Mutations in an antibody Fv against the ribonuclease P protein component, variant by variant

The target is the ribonuclease P protein component, and the binder is an antibody Fv with one heavy and one light chain, each numbered sequentially from its first residue.

Target sequence: MPAAPRAARACRPDSTVDGARFERRARLVRKAEFQTVFDRAEKSADRYFTVLACSNSLEHARLGLAISKRNAKLAVLRNSIKRIIRESFRHQLATLGGVDFVVMARPGLSGVEHRLLFESLNRHWARLAKRCVRC

Starting binder sequence: VH: EVQLVESGGGLVQPGGSLRLSCAASGYSLRRAYVHWVRQAPGKGLEWVGMIDVRRGTTRFNPNFKDRFTISADTSKNTAYLQMNSLRAEDTAVYYCATQDIIWPESIYWGQGTLVTVSS VL: DIQMTQSPSSLSASVGDRVTITCKSSQSIDSPGNPDVIYAWYQQKPGKAPKLLIYWIDILQSGVPSRFSGSGSGTDFTLTISSLQPEDFATYYCQQIDDYLWTFGQGTKVEIK

A model of the two together, with the target as the first chain:
């Protein structure tokens, strides 16, 4: 069933002094929250990432990471990928609206120029935020 | 081991109807788009359409003009192609194939089932 | 409204030959506007389902011999077999996957001389 339309809001997010707190509340952490995204999500994929997105009932976006050992064997690589994803998300957070995202890394990211990974993620955020307003 | 087994093919008269089944084992169809692809004798591959199993939505090659419908039954892990108003040019081997939603390059194919529409 | 034009329609070659098959898309394959677009190659032998060889233009599917490779830019992408083997005699299809939308080239029949 489609989600009910949300009332328009005039609030502006506080992203200043509470940057770390804003990051924590912008994290998707509960198993049920991940499961909702996996069950209902809009999807965007390229050769670097698969990103799933589903509208939520909040005023802000949240991010979950699913970076498997199968697709990134070295912990150093996994941590680097996670850092890139979080940084990309953080820069877009104010514009994404009430959407939950789950990001999965594809195999073969070792040695890929970080600029390409950021460009990929930015396209995914924008596309999915737009599609999820309609879901 | 993932297996897709098509069934329901056979000989049918023009104007007739036929329902093909695509039964999956070792893989949940809820994870997939299920595609139908046909291949007329000596010809290339032609995409018929698909169903997004978890959402229930379908899309079709416009060449089929609403003659075909696609459905799925998740309790049986099976997708279906209902073909109506069949014509001689619908004679082909019909394949089902899964495309994983998360890993869209992960594609499994069935072995195909032959449909012959003979006047 | 994507069209795929595959060439040649058939070819005859000897074991050991280098074989190249080209597919031309009606849109640029370098376009980043739709991240779900996959360009792929299949091998099909008589009476069998198509077998995926290459996806995302140049990534070799697991289990596919290294003599197969892909490349592409602009509107063109190619399949190359560096040293043709007797088991490579088959029909090859290019494919575009735009999210849920599948489009196939018309096929190239490779016959061993």
């Amino acid at each position: 069933m489609p989600a009910a339309p949300r009332a328009a809001r005039a609030c502006r997010p506080d992203s200043t002094v509470d940057g770390a707190r804003f990051e924590r509340r912008a994290r998707l952490v509960r198993k049920a929250e991940f499961q909702t995204v996996f069950d209902r999500a809009e999807k965007s994929a390229d050769r670097y990432f698969t990103v799933l997105a589903c509208s939520n009932s909040l005023e802000h976006a949240r991010l979950g990471l699913a970076i498997s050992k199968r697709n990134a064997k070295l912990a150093v690589l996994r941590n680097s990928i996670k850092r890139i994803i979080r940084e990309s998300f953080r820069h877009q957070l104010a514009t994404l609206g009430g959407v939950d995202f789950v990001v999965m890394a594809r195999p073969g990211l070792s040695g890929v120029e970080h600029r390409l990974l950021f460009e990929s993620l930015n396209r995914h955020w924008a596309r999915l935020a737009k599609r999820c307003v309609r879901c | 081991e993932v297996q897709l087994v098509e069934s329901g093919g056979g000989l049918v008269q023009p104007g007739g109807s036929l329902r093909l089944s695509c039964a999956a084992s070792g893989y949940s169809l809820r994870r997939a788009y299920v595609h139908w692809v046909r291949q007329a004798p000596g010809k290339g591959l032609e995409w018929v359409g698909m169903i997004d199993v978890r959402r229930g939505t379908t899309r079709f090659n416009p060449n089929f003009k609403d003659r075909f419908t696609i459905s799925a039954d998740t309790s049986k892990n099976t997708a279906y192609l209902q073909m109506n108003s069949l014509r001689a040019e619908d004679t082909a081997v019909y394949y089902c194939a899964t495309q994983d939603i998360i890993w869209p390059e992960s594609i499994y194919w069935g072995q195909g089932t032959l449909v012959t529409v003979s006047s | 409204d994507i069209q795929m034009t595959q060439s040649p329609s058939s070819l005859s070659a000897s074991v050991g030959d280098r074989v190249t098959i080209t597919c031309k898309s009606s849109q640029s394959i370098d376009s980043p506007g739709n991240p779900d677009v996959i360009y792929a190659w299949y091998q099909q032998k008589p009476g069998k389902a198509p077998k995926l060889l290459i996806y995302w233009i140049d990534i070799l599917q697991s289990g596919v011999p290294s003599r197969f490779s892909g490349s592409g830019s602009g509107t063109d992408f190619t399949l190359t077999i560096s040293s043709l083997q007797p088991e490579d005699f088959a029909t090859y299809y290019c494919q575009q996957i735009d999210d849920y939308l599948w489009t196939f080239g018309q096929g190239t029949k490779v016959e061993i001389k």

Every structure and every outcome below was computed by a model judging the interface between the two proteins; nothing was measured in a laboratory.

The first variant changed one light-chain residue in CDR-L1, D36→N, in the starting design, which served as the first template. Predicted binding was stronger, so N36 was carried into the template. D36 had formed salt bridges with target K43 and R127, lain against S44, and hydrogen-bonded to the backbone of A45 through both its side chain and its own backbone. N36 kept the side-chain bond to the A45 backbone and rested against R127, while neighboring light-chain P35 moved its contact from R127 to R123. Asparagine has no charge, so the salt bridges were gone, and the contacts alone do not explain why the prediction improved.

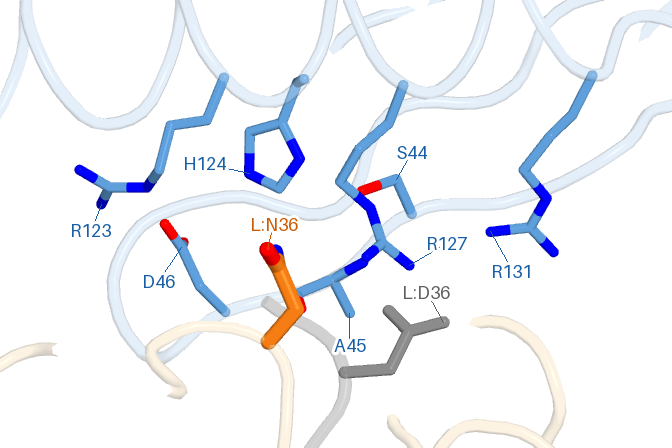
Light-chain D36→N, with the old side chain in gray, the new one in orange and target residues, including A45 and R127, in blue. Here and below, any dashes link polar atoms that lie close in one sampled model; the text follows the consensus of the predictions, so the two can differ.

The next variant combined three mutations: heavy-chain R31→Y in CDR-H1, heavy-chain R55→F in CDR-H2 and light-chain S31→P in CDR-L1. Together they gave stronger predicted binding, and all three joined the template. R31 had made no lasting contact, whereas Y31 hydrogen-bonded to target Q35 and D39. R55 had bonded through its side chain to the backbone of R40 and A41 and formed a salt bridge with E42; F55 gave those up and lay against R40. Light-chain residue 31 touched nothing steadily before or after. Elsewhere, heavy-chain Y33 gained a hydrogen bond to K43, and heavy-chain I102 reached L52. The new bonds from Y31 may have helped, but the three mutations were not tested apart, so none can take the credit.

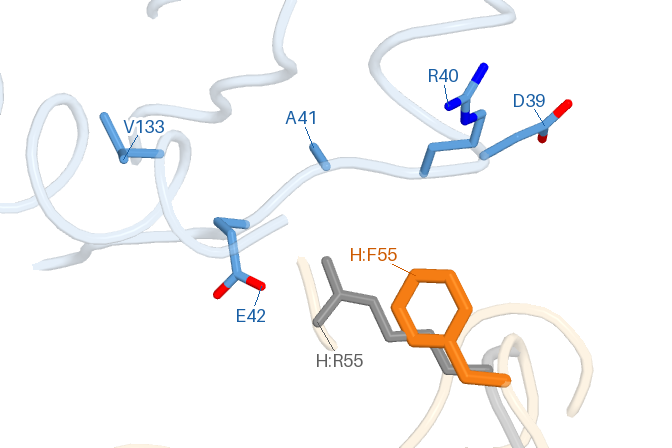
Heavy-chain R55→F beside target D39, R40, A41 and E42.

Heavy-chain I101→D, in CDR-H3, was tried next. Predicted binding was weaker, and the template kept I101. The isoleucine had rested against target K43, and the aspartate still did, but without forming a salt bridge despite its opposite charge. Around it, heavy-chain Y33 lost its contacts with K43, including the hydrogen bond, and I102 lost its contact with L52. A likely reading is that the new charge did not make up for these neighboring losses.

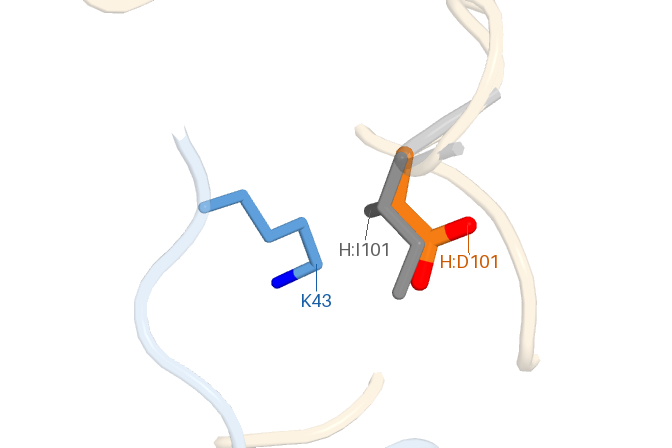
Heavy-chain I101→D beside target K43.

In CDR-H2, heavy-chain R54→Y came next. This too gave weaker predicted binding, so R54 stayed. Its side chain had hydrogen-bonded to the target backbone at F38, D39 and A41; Y54 made only slight contact with D39. Heavy-chain Y33 also lost its packing against K43, and F55 its packing against R40. The probable cost was the loss of several backbone hydrogen bonds that the tyrosine did not replace.

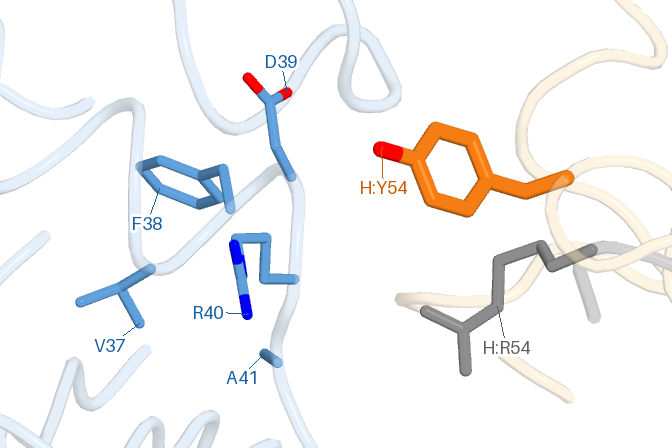
Heavy-chain R54→Y near target F38, D39 and A41.

The following variant returned to CDR-H3 with heavy-chain I102→F. Predicted binding became stronger, and F102 entered the template. The contacts were the same before and after: the side chain sat against target F38, L52 and M104, and the residue's backbone hydrogen-bonded to T50. Since the partners did not change, the gain may reflect the larger, aromatic side chain covering more of this nonpolar surface.

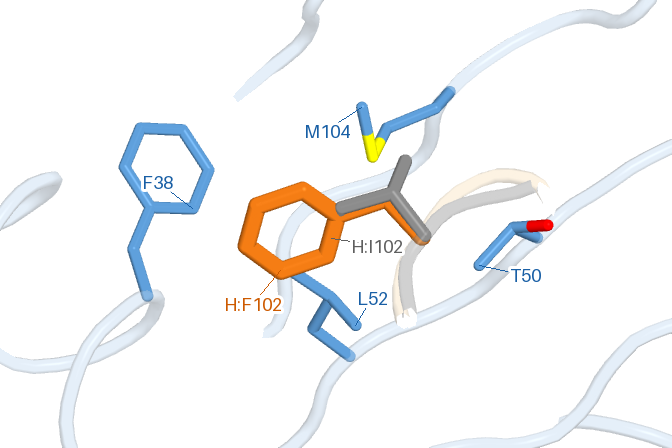
Heavy-chain I102→F among target F38, T50, L52 and M104.

Light-chain W56→H, in CDR-L2, was the next mutation. Predicted binding was much weaker, and W56 was retained. The tryptophan had lain across target A45, D46 and R47, with its backbone hydrogen-bonded to R47. The histidine kept only packing against R47. Its smaller, more polar ring probably covered too little of the surface that tryptophan had filled.

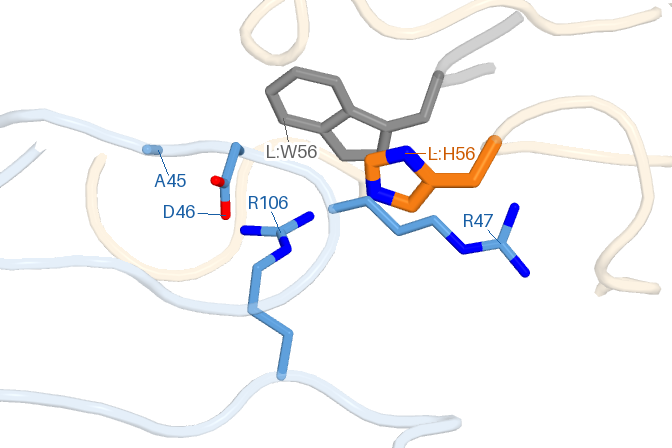
Light-chain W56→H beside target A45, D46 and R47.

Next, light-chain D99→K reversed a charge in CDR-L3. The result was weaker predicted binding, leaving D99 in the template. D99 had formed a salt bridge with target K43; K99 instead sat near R131, which carries the same positive charge. Light-chain N36 gained a hydrogen bond to R127, but heavy-chain Y33 lost its bond to K43. Trading an attraction for a likely repulsion fits the decline.

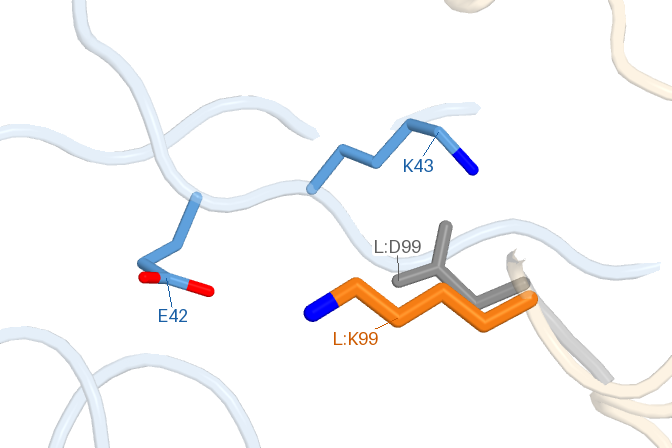
Light-chain D99→K near target E42 and K43.

Heavy-chain E105→D, in CDR-H3, kept the charge but shortened the side chain. Predicted binding was about the same, and the template kept E105. Both residues formed a salt bridge with target R106, so the negative charge appears to have mattered more here than the length of the side chain carrying it.

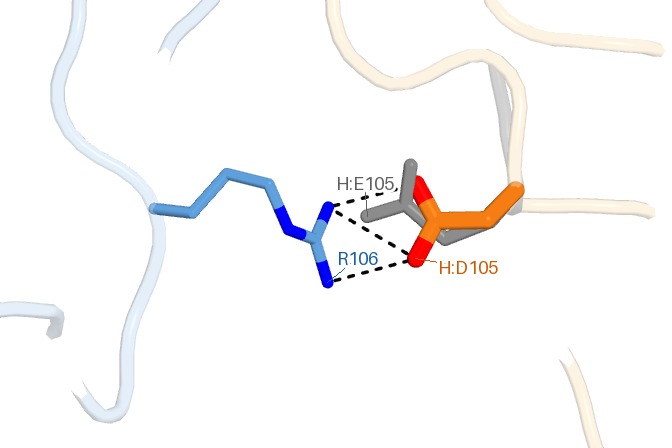
Heavy-chain E105→D beside target R106.

Another triple variant joined heavy-chain Y31→I and R54→Y with light-chain D58→Q in CDR-L2. Predicted binding was much weaker, and the template was unchanged. In it, Y31 hydrogen-bonded to target Q35 and D39 and lay against F38; R54 bonded through its side chain to the backbone of F38 and A41 and rested on D39; and D58 formed a salt bridge with R47. The model found no placement of the variant reliable enough for its new contacts to be read. R54→Y had already weakened the prediction alone, though less severely, and the shares of the other two mutations remain unknown.

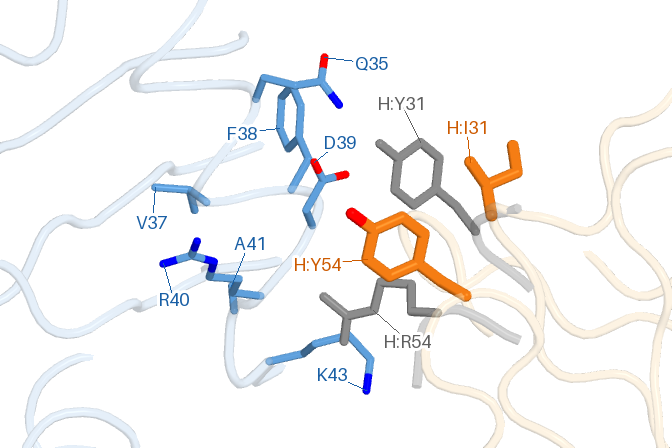
Heavy-chain Y31→I and R54→Y, with the variant laid onto the earlier design's pose, near target Q35, F38 and D39.

Three heavy-chain mutations followed together: Y33→F in CDR-H1, with R54→D and F55→I in CDR-H2. Again predicted binding was much weaker, and none was kept. In the template, Y33 hydrogen-bonded to target K43, R54 held the backbone of F38 and A41 while resting on D39, and F55 lay against R40. The variant's own pose was too uncertain to interpret. One plausible contributor is D54, which would bring a negative charge toward the negative D39, but the three effects cannot be separated.

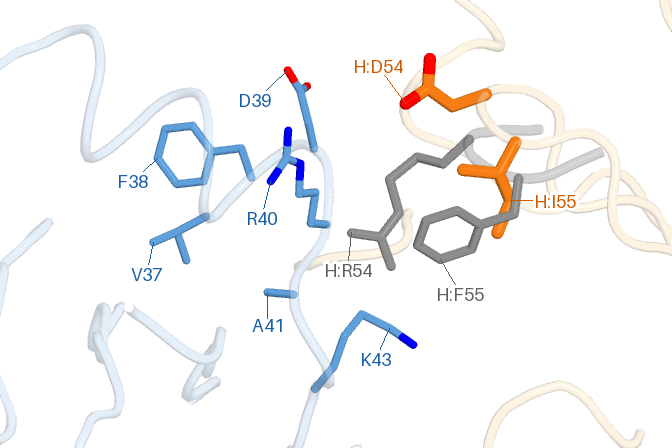
Heavy-chain R54→D and F55→I, with the variant laid onto the earlier design's pose, near target D39, R40 and A41.

Heavy-chain P104→R was then tested in CDR-H3. Predicted binding was much weaker, and P104 stayed. The proline had packed against target A45, while the arginine only grazed R70 and M104. Its neighbors shifted as well: heavy-chain W103 gained a backbone hydrogen bond to R106 but lost its packing on M104 and A105, and heavy-chain E105 exchanged its salt bridge with R106 for one with R70. The long, charged side chain probably suited this spot poorly and disturbed the loop around it.

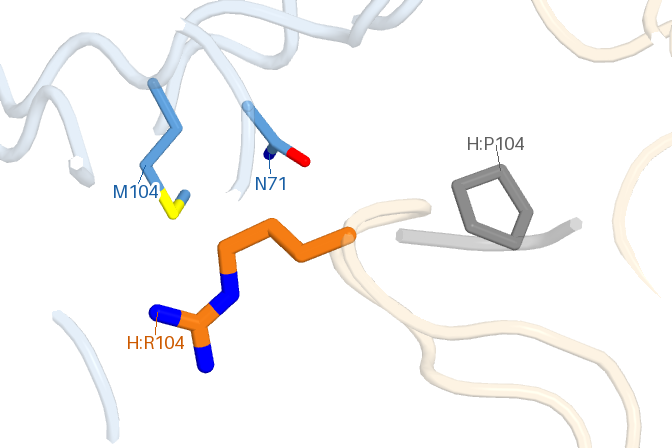
Heavy-chain P104→R near target N71 and M104, with the earlier binder laid onto the variant's pose.

The next variant paired heavy-chain F102→L with two light-chain mutations, N34→A in CDR-L1 and W56→V in CDR-L2. Predicted binding was much weaker, so the template held. F102 had covered target F38, L52 and M104 and bonded through its backbone to T50; W56 had covered A45, D46 and R47; N34 had no steady contact. No trustworthy pose emerged for the variant. W56→H had caused a similarly large drop alone, so losing the tryptophan may have contributed here, but this combination does not prove it.

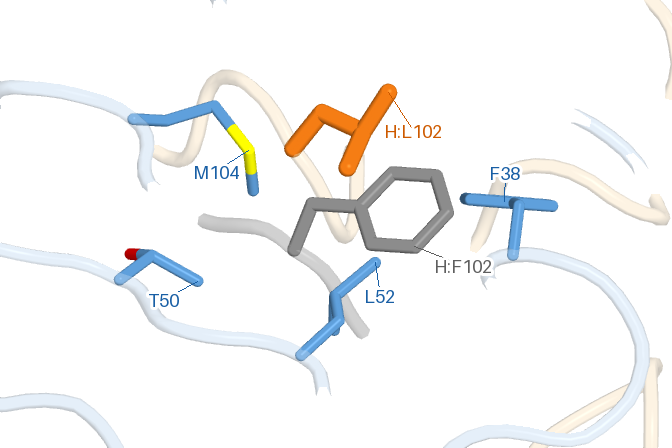
Heavy-chain F102→L among target F38, T50, L52 and M104.

Heavy-chain W103→G was combined with light-chain N34→K and I59→Y, the last in CDR-L2. The outcome was weaker predicted binding, and all three were dropped. W103 had packed against target M104, A105 and R106; G103 only brushed R106. Light-chain residue 34 still had no steady partner, while Y59 kept the packing of I59 on R47 and added a hydrogen bond to it. Light-chain P35 gained contacts with H124 and R127, but heavy-chain Y33 lost its bond to K43. Glycine has no side chain to replace the tryptophan's broad contact, which may explain the decline, though the mutations were not separated.

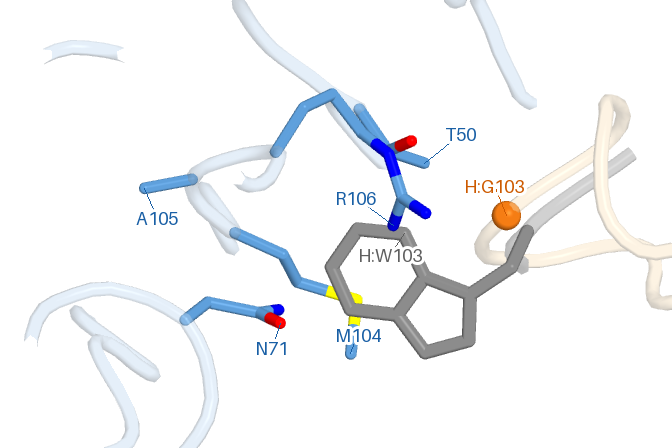
Heavy-chain W103→G near target M104, A105 and R106.

Light-chain P35→K, in CDR-L1, was tried alone. Predicted binding was about the same, and the template kept P35. The proline had only light contact with target A45 and D46, while the lysine lay against R123. With so little contact at stake, a small effect is unsurprising.

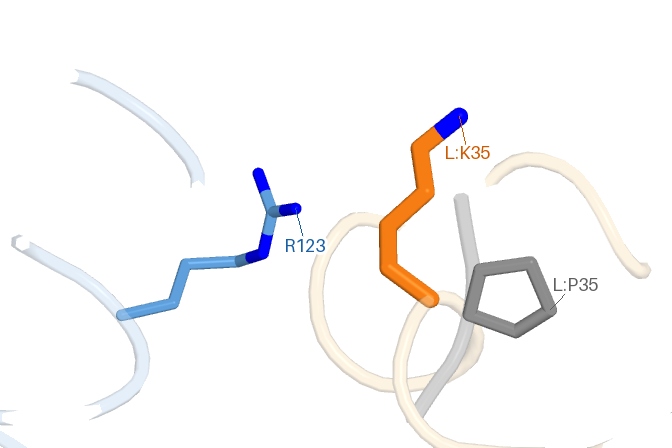
Light-chain P35→K beside target R123.

Heavy-chain Y31→F was then combined with light-chain N34→P and I59→P. Predicted binding was weaker, and the template did not change. Y31 had hydrogen-bonded to target Q35 and D39 and packed on F38; F31, which lacks the hydroxyl group, touched F38 and D39 only faintly. P34 brushed R123, and P59 kept just a trace of the contact I59 had made with R47. Light-chain P32 gained contacts with Y48, E119 and S120, while heavy-chain Y33 lost its bond to K43 and W103 its contact with A105. The lost hydroxyl is one likely cost, but the combination leaves its share uncertain.

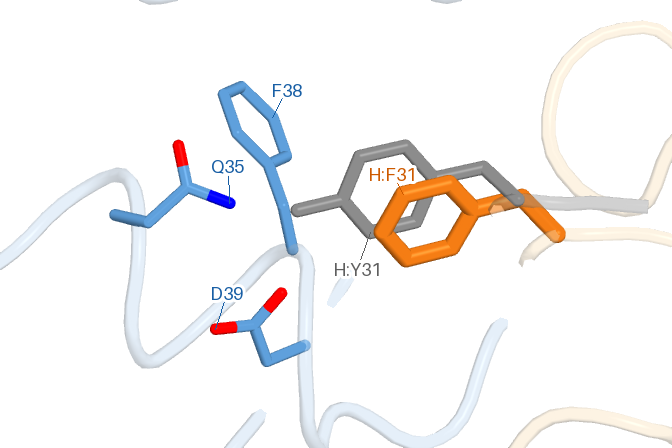
Heavy-chain Y31→F near target Q35, F38 and D39.

The best design overall was therefore the template carrying heavy-chain R31→Y, R55→F and I102→F with light-chain S31→P and D36→N. Its predicted binding was far stronger than that of the starting design.

Final binder sequence: VH: EVQLVESGGGLVQPGGSLRLSCAASGYSLRYAYVHWVRQAPGKGLEWVGMIDVRFGTTRFNPNFKDRFTISADTSKNTAYLQMNSLRAEDTAVYYCATQDIFWPESIYWGQGTLVTVSS VL: DIQMTQSPSSLSASVGDRVTITCKSSQSIDPPGNPNVIYAWYQQKPGKAPKLLIYWIDILQSGVPSRFSGSGSGTDFTLTISSLQPEDFATYYCQQIDDYLWTFGQGTKVEIK

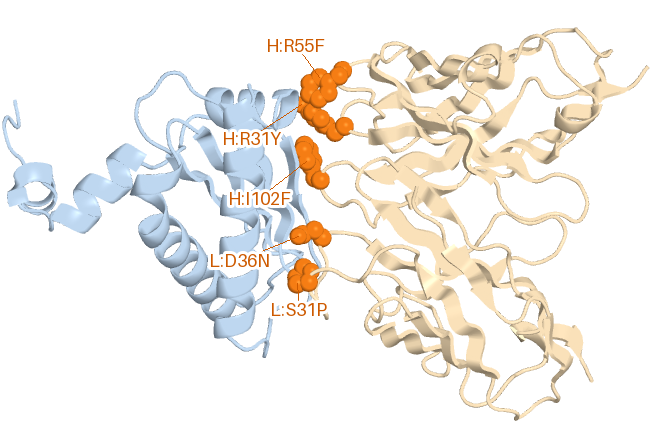
The whole final complex, with the target in pale blue, the binder in pale orange and the side chains that differ from the start as orange spheres.

Taken together, the predictions favored a binder that met this target with a few broad side chains and well-placed polar ones. In the heavy chain, position 102 favored phenylalanine over isoleucine against target F38, L52 and M104. Position 101 favored isoleucine over aspartate, and position 104 a compact proline over arginine. W103 covered M104, A105 and R106, and its replacement by glycine appeared only in a weaker combination. In the light chain, W56 was the clearest aromatic anchor, over A45, D46 and R47.

Among the polar positions, heavy-chain R54 was favored for its bonds to the target backbone. Y31, bonding to Q35 and D39, and Y33, bonding to K43, also looked useful, though their replacements were tested only in combinations. The same doubt applies to heavy-chain F55 and to light-chain D58 and I59, which met R47. Negative charge was favored at light-chain 99, facing K43, and at heavy-chain 105, facing R106, where aspartate and glutamate served about equally. It was not favored everywhere near the target's basic residues: at light-chain 36, neutral asparagine did better than aspartate. Light-chain 35 tolerated either proline or lysine.

The predictions advised against shrinking the tryptophan at light-chain 56, giving up the arginine at heavy-chain 54, placing a positive charge at light-chain 99 or heavy-chain 104, and putting a negative one at heavy-chain 101.